Researcher: A phenylalanine near the target's N-terminus marks this site, with a second one close by. The target is a four helix bundle protein from Bacteroidota, and its partner is a 64-residue minibinder with two helices.

Target sequence: MYIFSFEKLEVWQNARMFILDIYKLTSKFPSNELFGIASQIKRSASSIATNIAEGTSRNTSKDKAHFLTISYSSAMETLNHLIISKDLNYVSETDYVASREKIEKICNQINNLKKYYLSQQ

Starting binder: SRRTLDEEEEFYTQQVEHLQARIQEIRDAPGENDPEENAKRIAVLERVAEFFRELRAEVRRQKQ

Folding the sequences together gives this model.
């Protein structure tokens, strides 16, 4: 079976696992948020992984870095939704801290990969 | 709940449909991009769509 290069990136693997974590987390949200903040955080979390993967398909370092910038922005949107979810008491302090730590790790890895791509110019 | 699982399944379907539409846009309007690059873009997007199909399949199993 062919393995795409993005599948080997630790940051993509972490972003993929984070999607599953967010879906588990939001399954506990009130049903009236199904199309609200629960949908918004799932969409932004999915975008983190998708933009990392799409960047690997581009030819230039500039284009690769552009998709990582979009992924980073998606991570910030996810963090904003997570903070709001905690403020609304949909997410426990323990789950909030764990999820926030995962976002921070993913963001650091995005920045490192972006720096790597830009050094290849 | 079953309603929550139905919504999760629908969300993954929307992700797959979004990626498929993106793939079609590349095919219909390749622009001046290198054809080999466009082939790589399509292949990667197809793999990501398959990832969401796998998630959808897991939700469908939970609904049985």
């Amino acid at each position: 079976m062919y393995i795409f290069s993005f599948e080997k990136l630790e940051v993509w693997q972490n972003a993929r696992m984070f999607i599953l974590d967010i879906y588990k987390l939001t399954s506990k949200f009130p049903s009236n948020e199904l199309f609200g903040i629960a949908s918004q955080i799932k969409r932004s979390a999915s975008s983190i992984a998708t933009n990392i993967a799409e960047g690997t398909s581009r030819n230039t370092s500039k284009d690769k870095a552009h998709f990582l910038t979009i992924s980073y922005s998606s991570a910030m949107e996810t963090l904003n939704h997570l903070i709001i979810s905690k403020d609304l008491n949909y997410v426990s302090e323990t789950d909030y801290v764990a999820s926030r730590e995962k976002i921070e790790k993913i963001c650091n890895q995005i920045n490192n990969l972006k720096k790597y791509y830009l050094s290849q110019q | 709940s079953r309603r929550t699982l139905d919504e999760e399944e629908e969300f993954y379907t929307q992700q797959v449909e979004h990626l498929q539409a993106r793939i079609q846009e590349i095919r219909d309007a390749p622009g001046e991009n290198d054809p080999e690059e466009n082939a790589k873009r399509i292949a990667v997007l197809e793999r990501v769509a398959e990832f969401f199909r796998e998630l959808r399949a897991e939700v469908r199993r939970q609904k049985q």

Modeller: Every structure and outcome here is computed, and none of these binders has been made or measured.

Researcher: What does E37D+R47H do in the binder's second helix?

Modeller: Predicted affinity is far lower, so the start remains the current lead. Binder E37 forms a salt bridge with target R58, while binder R47 lies against target F4 and F6 and pairs with target E7. The variant has no reliable placement. Shorter side chains may break both bridges, but this step cannot separate their effects.

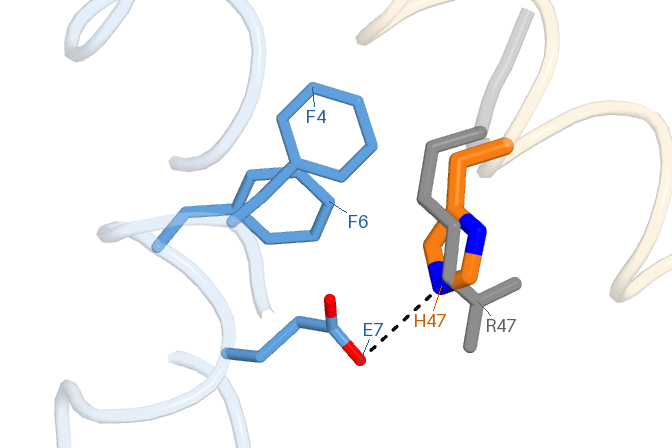
R47H beside target F4, F6 and E7, with the old side chain gray, the new one orange and target residues blue. These views use one predicted model apiece and draw its polar contacts as dashes; the text goes by what most predictions agree on, which may be fewer bonds.

Researcher: And F11A, in the first helix?

Modeller: It outperforms the start in silico and becomes the current lead. Phenylalanine touches target Y23, K42 and R43. Alanine keeps only Y23, and binder Q15 now meets target S46. Removing the ring may let the helix settle closer.

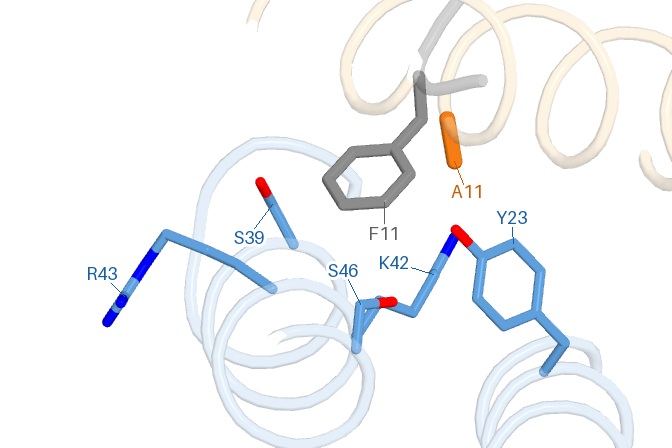
F11A with target Y23, K42, R43 and S46.

Researcher: What about V44M, in the second helix?

Modeller: It is computed to be strongly unfavorable. Valine sits among target F4, F6, A53 and S57, whereas methionine leaves the binding mode uncertain. Its longer chain probably overfills that space.

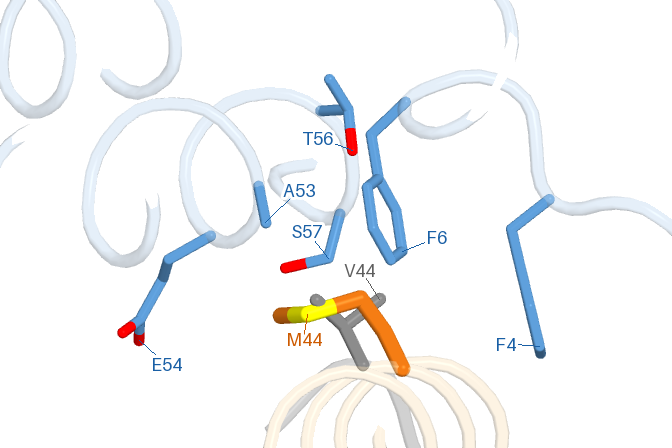
V44M among target F4, F6, A53 and S57.

Researcher: How does A43Y+F52M fare on that helix?

Modeller: It underperforms badly in silico, with no dependable pose. In the current lead, A43 touches target F4, and F52 rests on target I19 and S46. Crowding by tyrosine, loss of the phenylalanine ring, or both could be responsible.

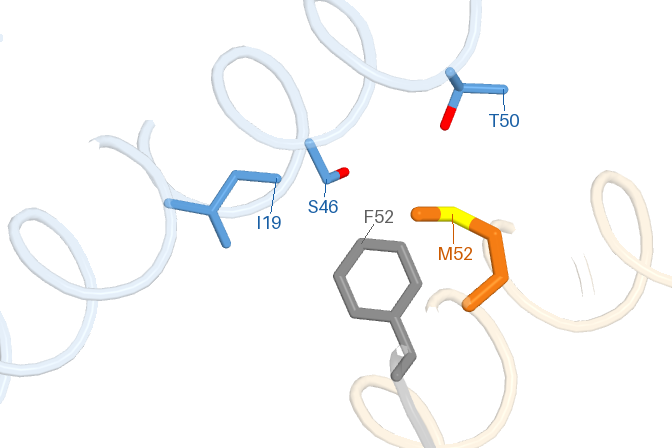
F52M near target I19, S46 and T50.

Researcher: And V44A+F51I, also in the second helix?

Modeller: Predicted affinity is much lower, and the binder's position is unresolved. Alanine would fill less of valine's space, while isoleucine replaces a ring lying against target R16. Neither replacement can be blamed from this pair alone.

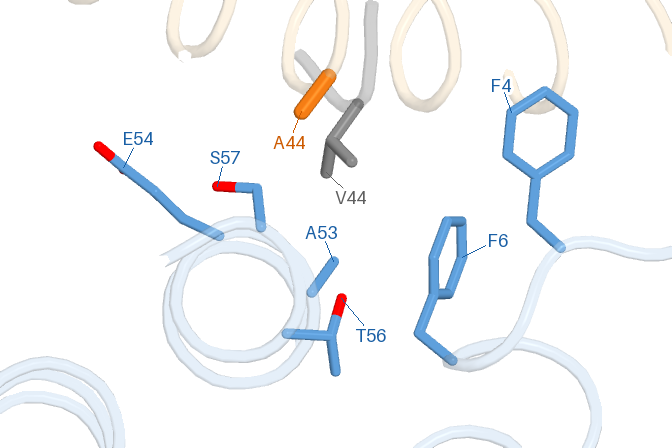
V44A with target F4, F6, A53 and S57.

Researcher: What happens with E37D by itself?

Modeller: It is computed to be unfavorable. Aspartate hydrogen-bonds to target N59 but loses the bridge to target R58, presumably for lack of reach. Binder R41 gains a bridge to target E54, while binder Q15 and K40 lose target S46 and N59, respectively. The milder drop suggests R47H contributes to the earlier pair's loss, although the backgrounds differ.

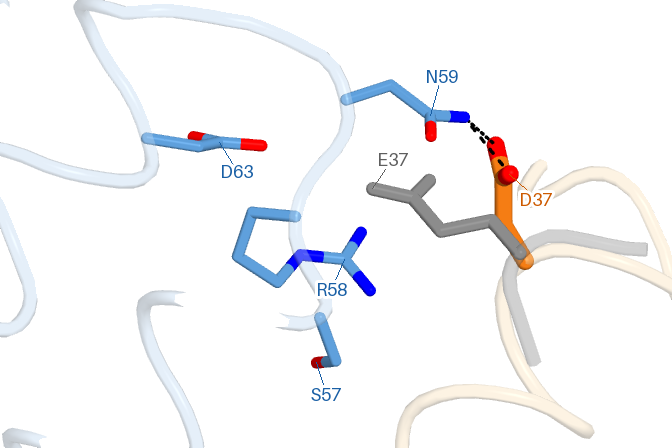
E37D beside target R58, N59 and D63.

Researcher: What does V44G give?

Modeller: Far lower predicted affinity, and no trustworthy pose. Glycine removes the side chain that meets target F4 and F6, and it tends to loosen helices. Together with methionine, this suggests a space suited to valine's size.

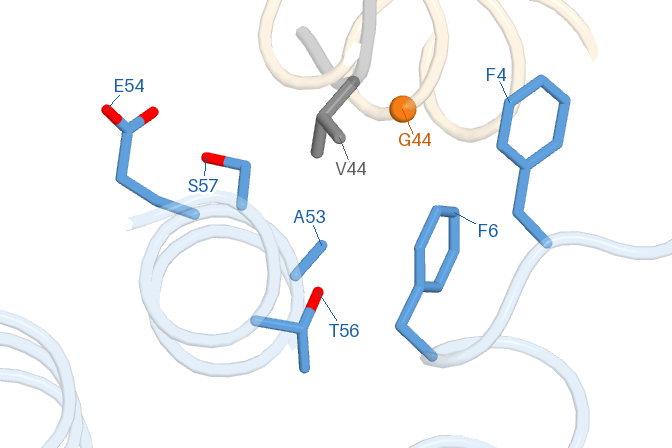
V44G among target F4, F6, A53 and S57.

Researcher: How about L19Y, in the first helix?

Modeller: In silico it underperforms by a wide margin. Leucine only grazes target T50, yet the tyrosine variant cannot be placed reliably. That light contact does not explain the loss, though a large ring might disturb the binder's own packing.

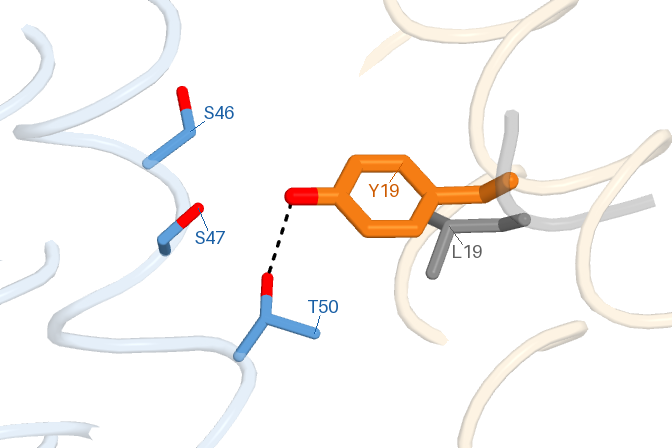
L19Y near target S46, S47 and T50.

Researcher: And Q15M, one turn earlier?

Modeller: The replacement is computed to be very unfavorable. Both side chains touch target S46, and binder V48 loses its contact with target T50. Glutamine's amide may suit the serine hydroxyl better, but the contacts hardly account for so large a drop.

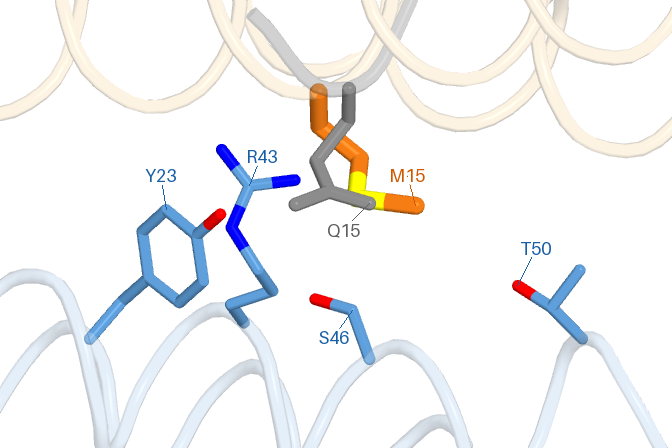
Q15M with target Y23, R43, S46 and T50.

Researcher: What about R41W, in the second helix?

Modeller: Predicted affinity is sharply lower. Arginine lies along target S57 and R58, despite sharing the latter's charge. Tryptophan removes that repulsion but yields no convincing complex, perhaps because its rigid ring fits this polar surface poorly.

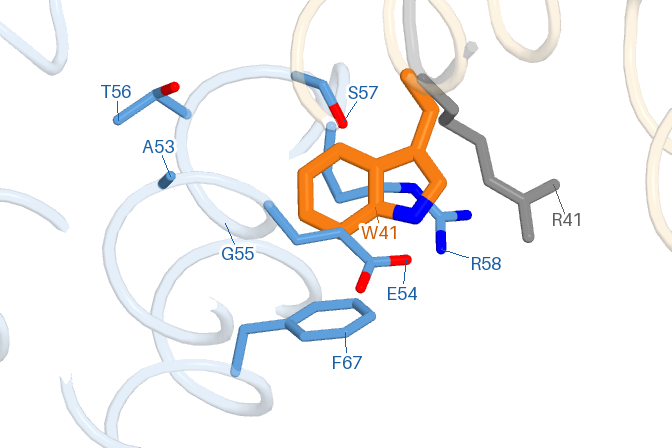
R41W laid onto the earlier design's pose, near target E54, S57 and R58.

Researcher: What does Q14E do in the first helix?

Modeller: Predicted affinity is higher, and it joins F11A in the current lead. Glutamine has no consistent partner, whereas glutamate forms a salt bridge with target R43. The likely benefit is a complementary charge with almost no change in size.

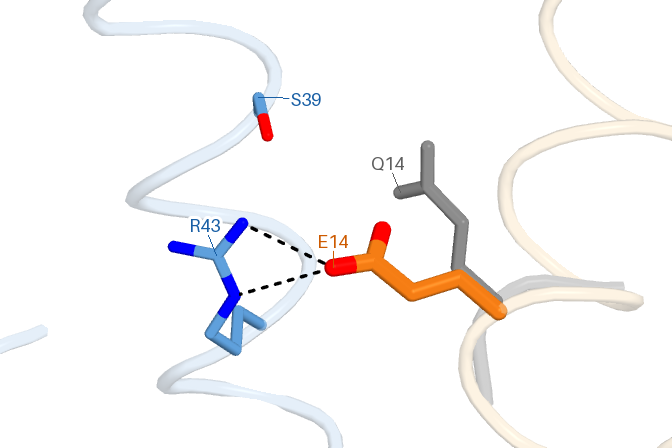
Q14E beside target S39 and R43.

Researcher: And E7I, earlier in that binder helix?

Modeller: It underperforms the current lead in silico. Isoleucine keeps the contact with target L34 but gives up glutamate's salt bridge to target K42, which plausibly explains the loss.

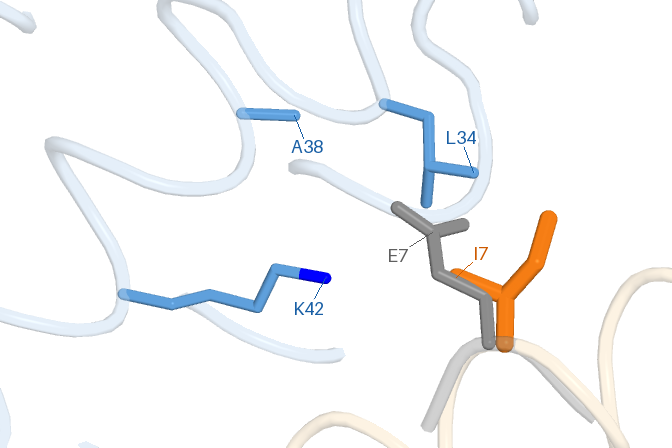
Binder E7I with target L34, A38 and K42.

Researcher: How does N33S fare, in the binder's loop?

Modeller: Predicted affinity is essentially unchanged, so N33 stays. Asparagine only brushes target R58 and serine makes no lasting contact, so little seems to be at stake.

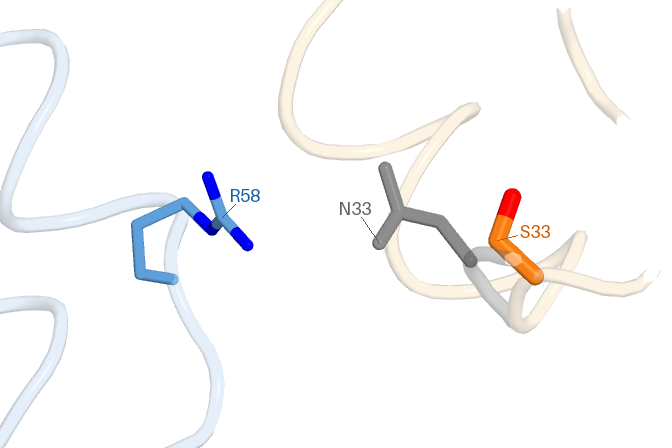
N33S near target R58.

Researcher: What about F51I alone?

Modeller: It is computed to be favorable and is carried forward. Phenylalanine leans on target R16, while isoleucine meets target F6, E7 and W12, a largely aromatic patch that may suit a compact hydrophobic group. The binder shifts: its E7 trades target L34 for a hydrogen bond to target S27, and its Y12 reaches target L20. Its T4 and E8 leave target S27 and Y23. This result points to V44A as the likely liability in V44A+F51I.

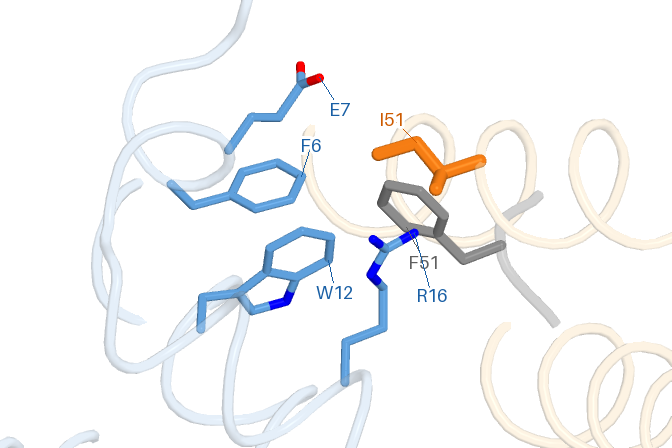
F51I among target F6, E7, W12 and R16.

Researcher: And L19H?

Modeller: Predicted affinity is lower, so leucine stays. Histidine hydrogen-bonds to target T50, but the binder moves again, reversing the first-helix contact changes just described. The new bond may not repay that rearrangement. As with tyrosine, a polar ring seems less suitable here than leucine.

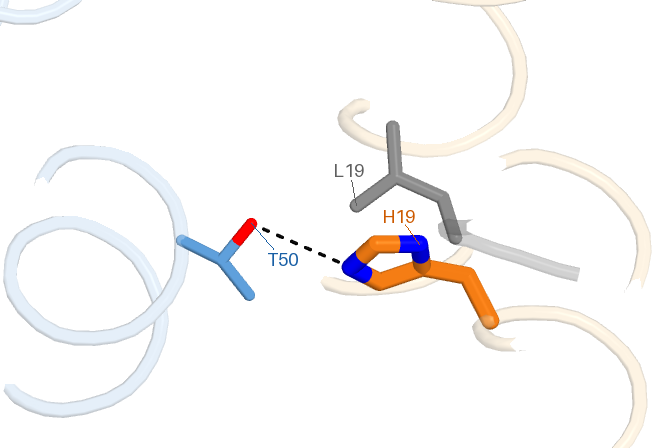
L19H beside target T50.

Researcher: What does R47Q do?

Modeller: It underperforms heavily in silico, leaving no well-defined pose. Glutamine is shorter and neutral, so it cannot keep the salt bridge to target E7 and probably covers less of target F4 and F6. The same reasoning fits histidine in the first step.

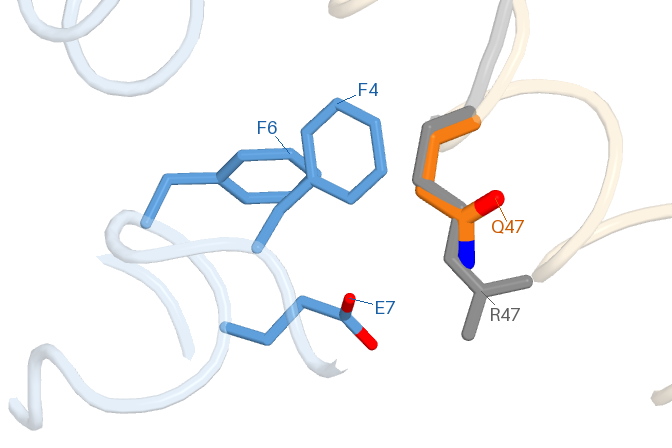
R47Q with target F4, F6 and E7.

Researcher: How about E7I+V48A, one replacement in each binder helix?

Modeller: The pair outperforms the current lead in silico, and both are kept. Binder I7 loses glutamate's hydrogen bond but lies against target Y23, K24 and S27, while binder A48 retains valine's contact with target F6. Binder E8 gains target L20 and a bridge to target K24, and binder E10 reaches target Y23, although binder E14 loses a bridge to target K42. Given E7I's earlier loss, its value may depend on the shifted pose or on V48A. Neither replacement can take sole credit.

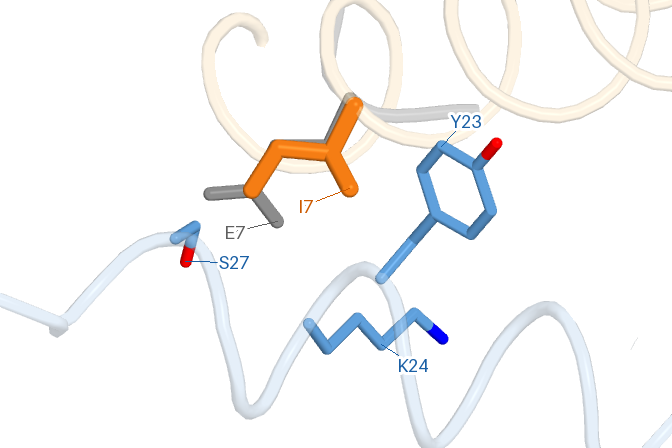
Binder E7I beside target Y23, K24 and S27.

Researcher: Which design is best overall?

Modeller: The one carrying E7I+F11A+Q14E+V48A+F51I. Its predicted affinity is far higher than the start's, and its interface is modelled with confidence.

Final binder: SRRTLDIEEEAYTEQVEHLQARIQEIRDAPGENDPEENAKRIAVLERAAEIFRELRAEVRRQKQ

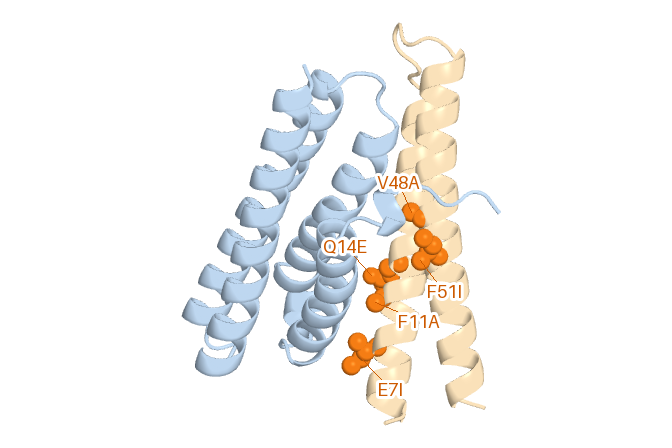
The final complex, with the target pale blue, the binder pale orange and side chains that differ from the start as orange spheres.

Researcher: So what does this target want from a binder?

Modeller: On the binder's second helix, the predictions favor closely fitted hydrophobic groups: valine at 44 against target F4 and F6, and isoleucine at 51 against target F6 and W12. They also favor long charged side chains, with binder R47 reaching target E7 and binder E37 reaching target R58.

On the first helix, they favor a small residue at 11 beside target Y23, glutamate at 14, glutamine at 15 and leucine at 19. In the final model, binder E14 and Q15 hydrogen-bond to target Y23 and S46. Isoleucine at binder position 7 is favored in the company of A48 and I51.

They disfavor lengthening or stripping the binder's side chain at 44, shortening those at 37 and 47, placing methionine at 15, and introducing rings at 19 or 41.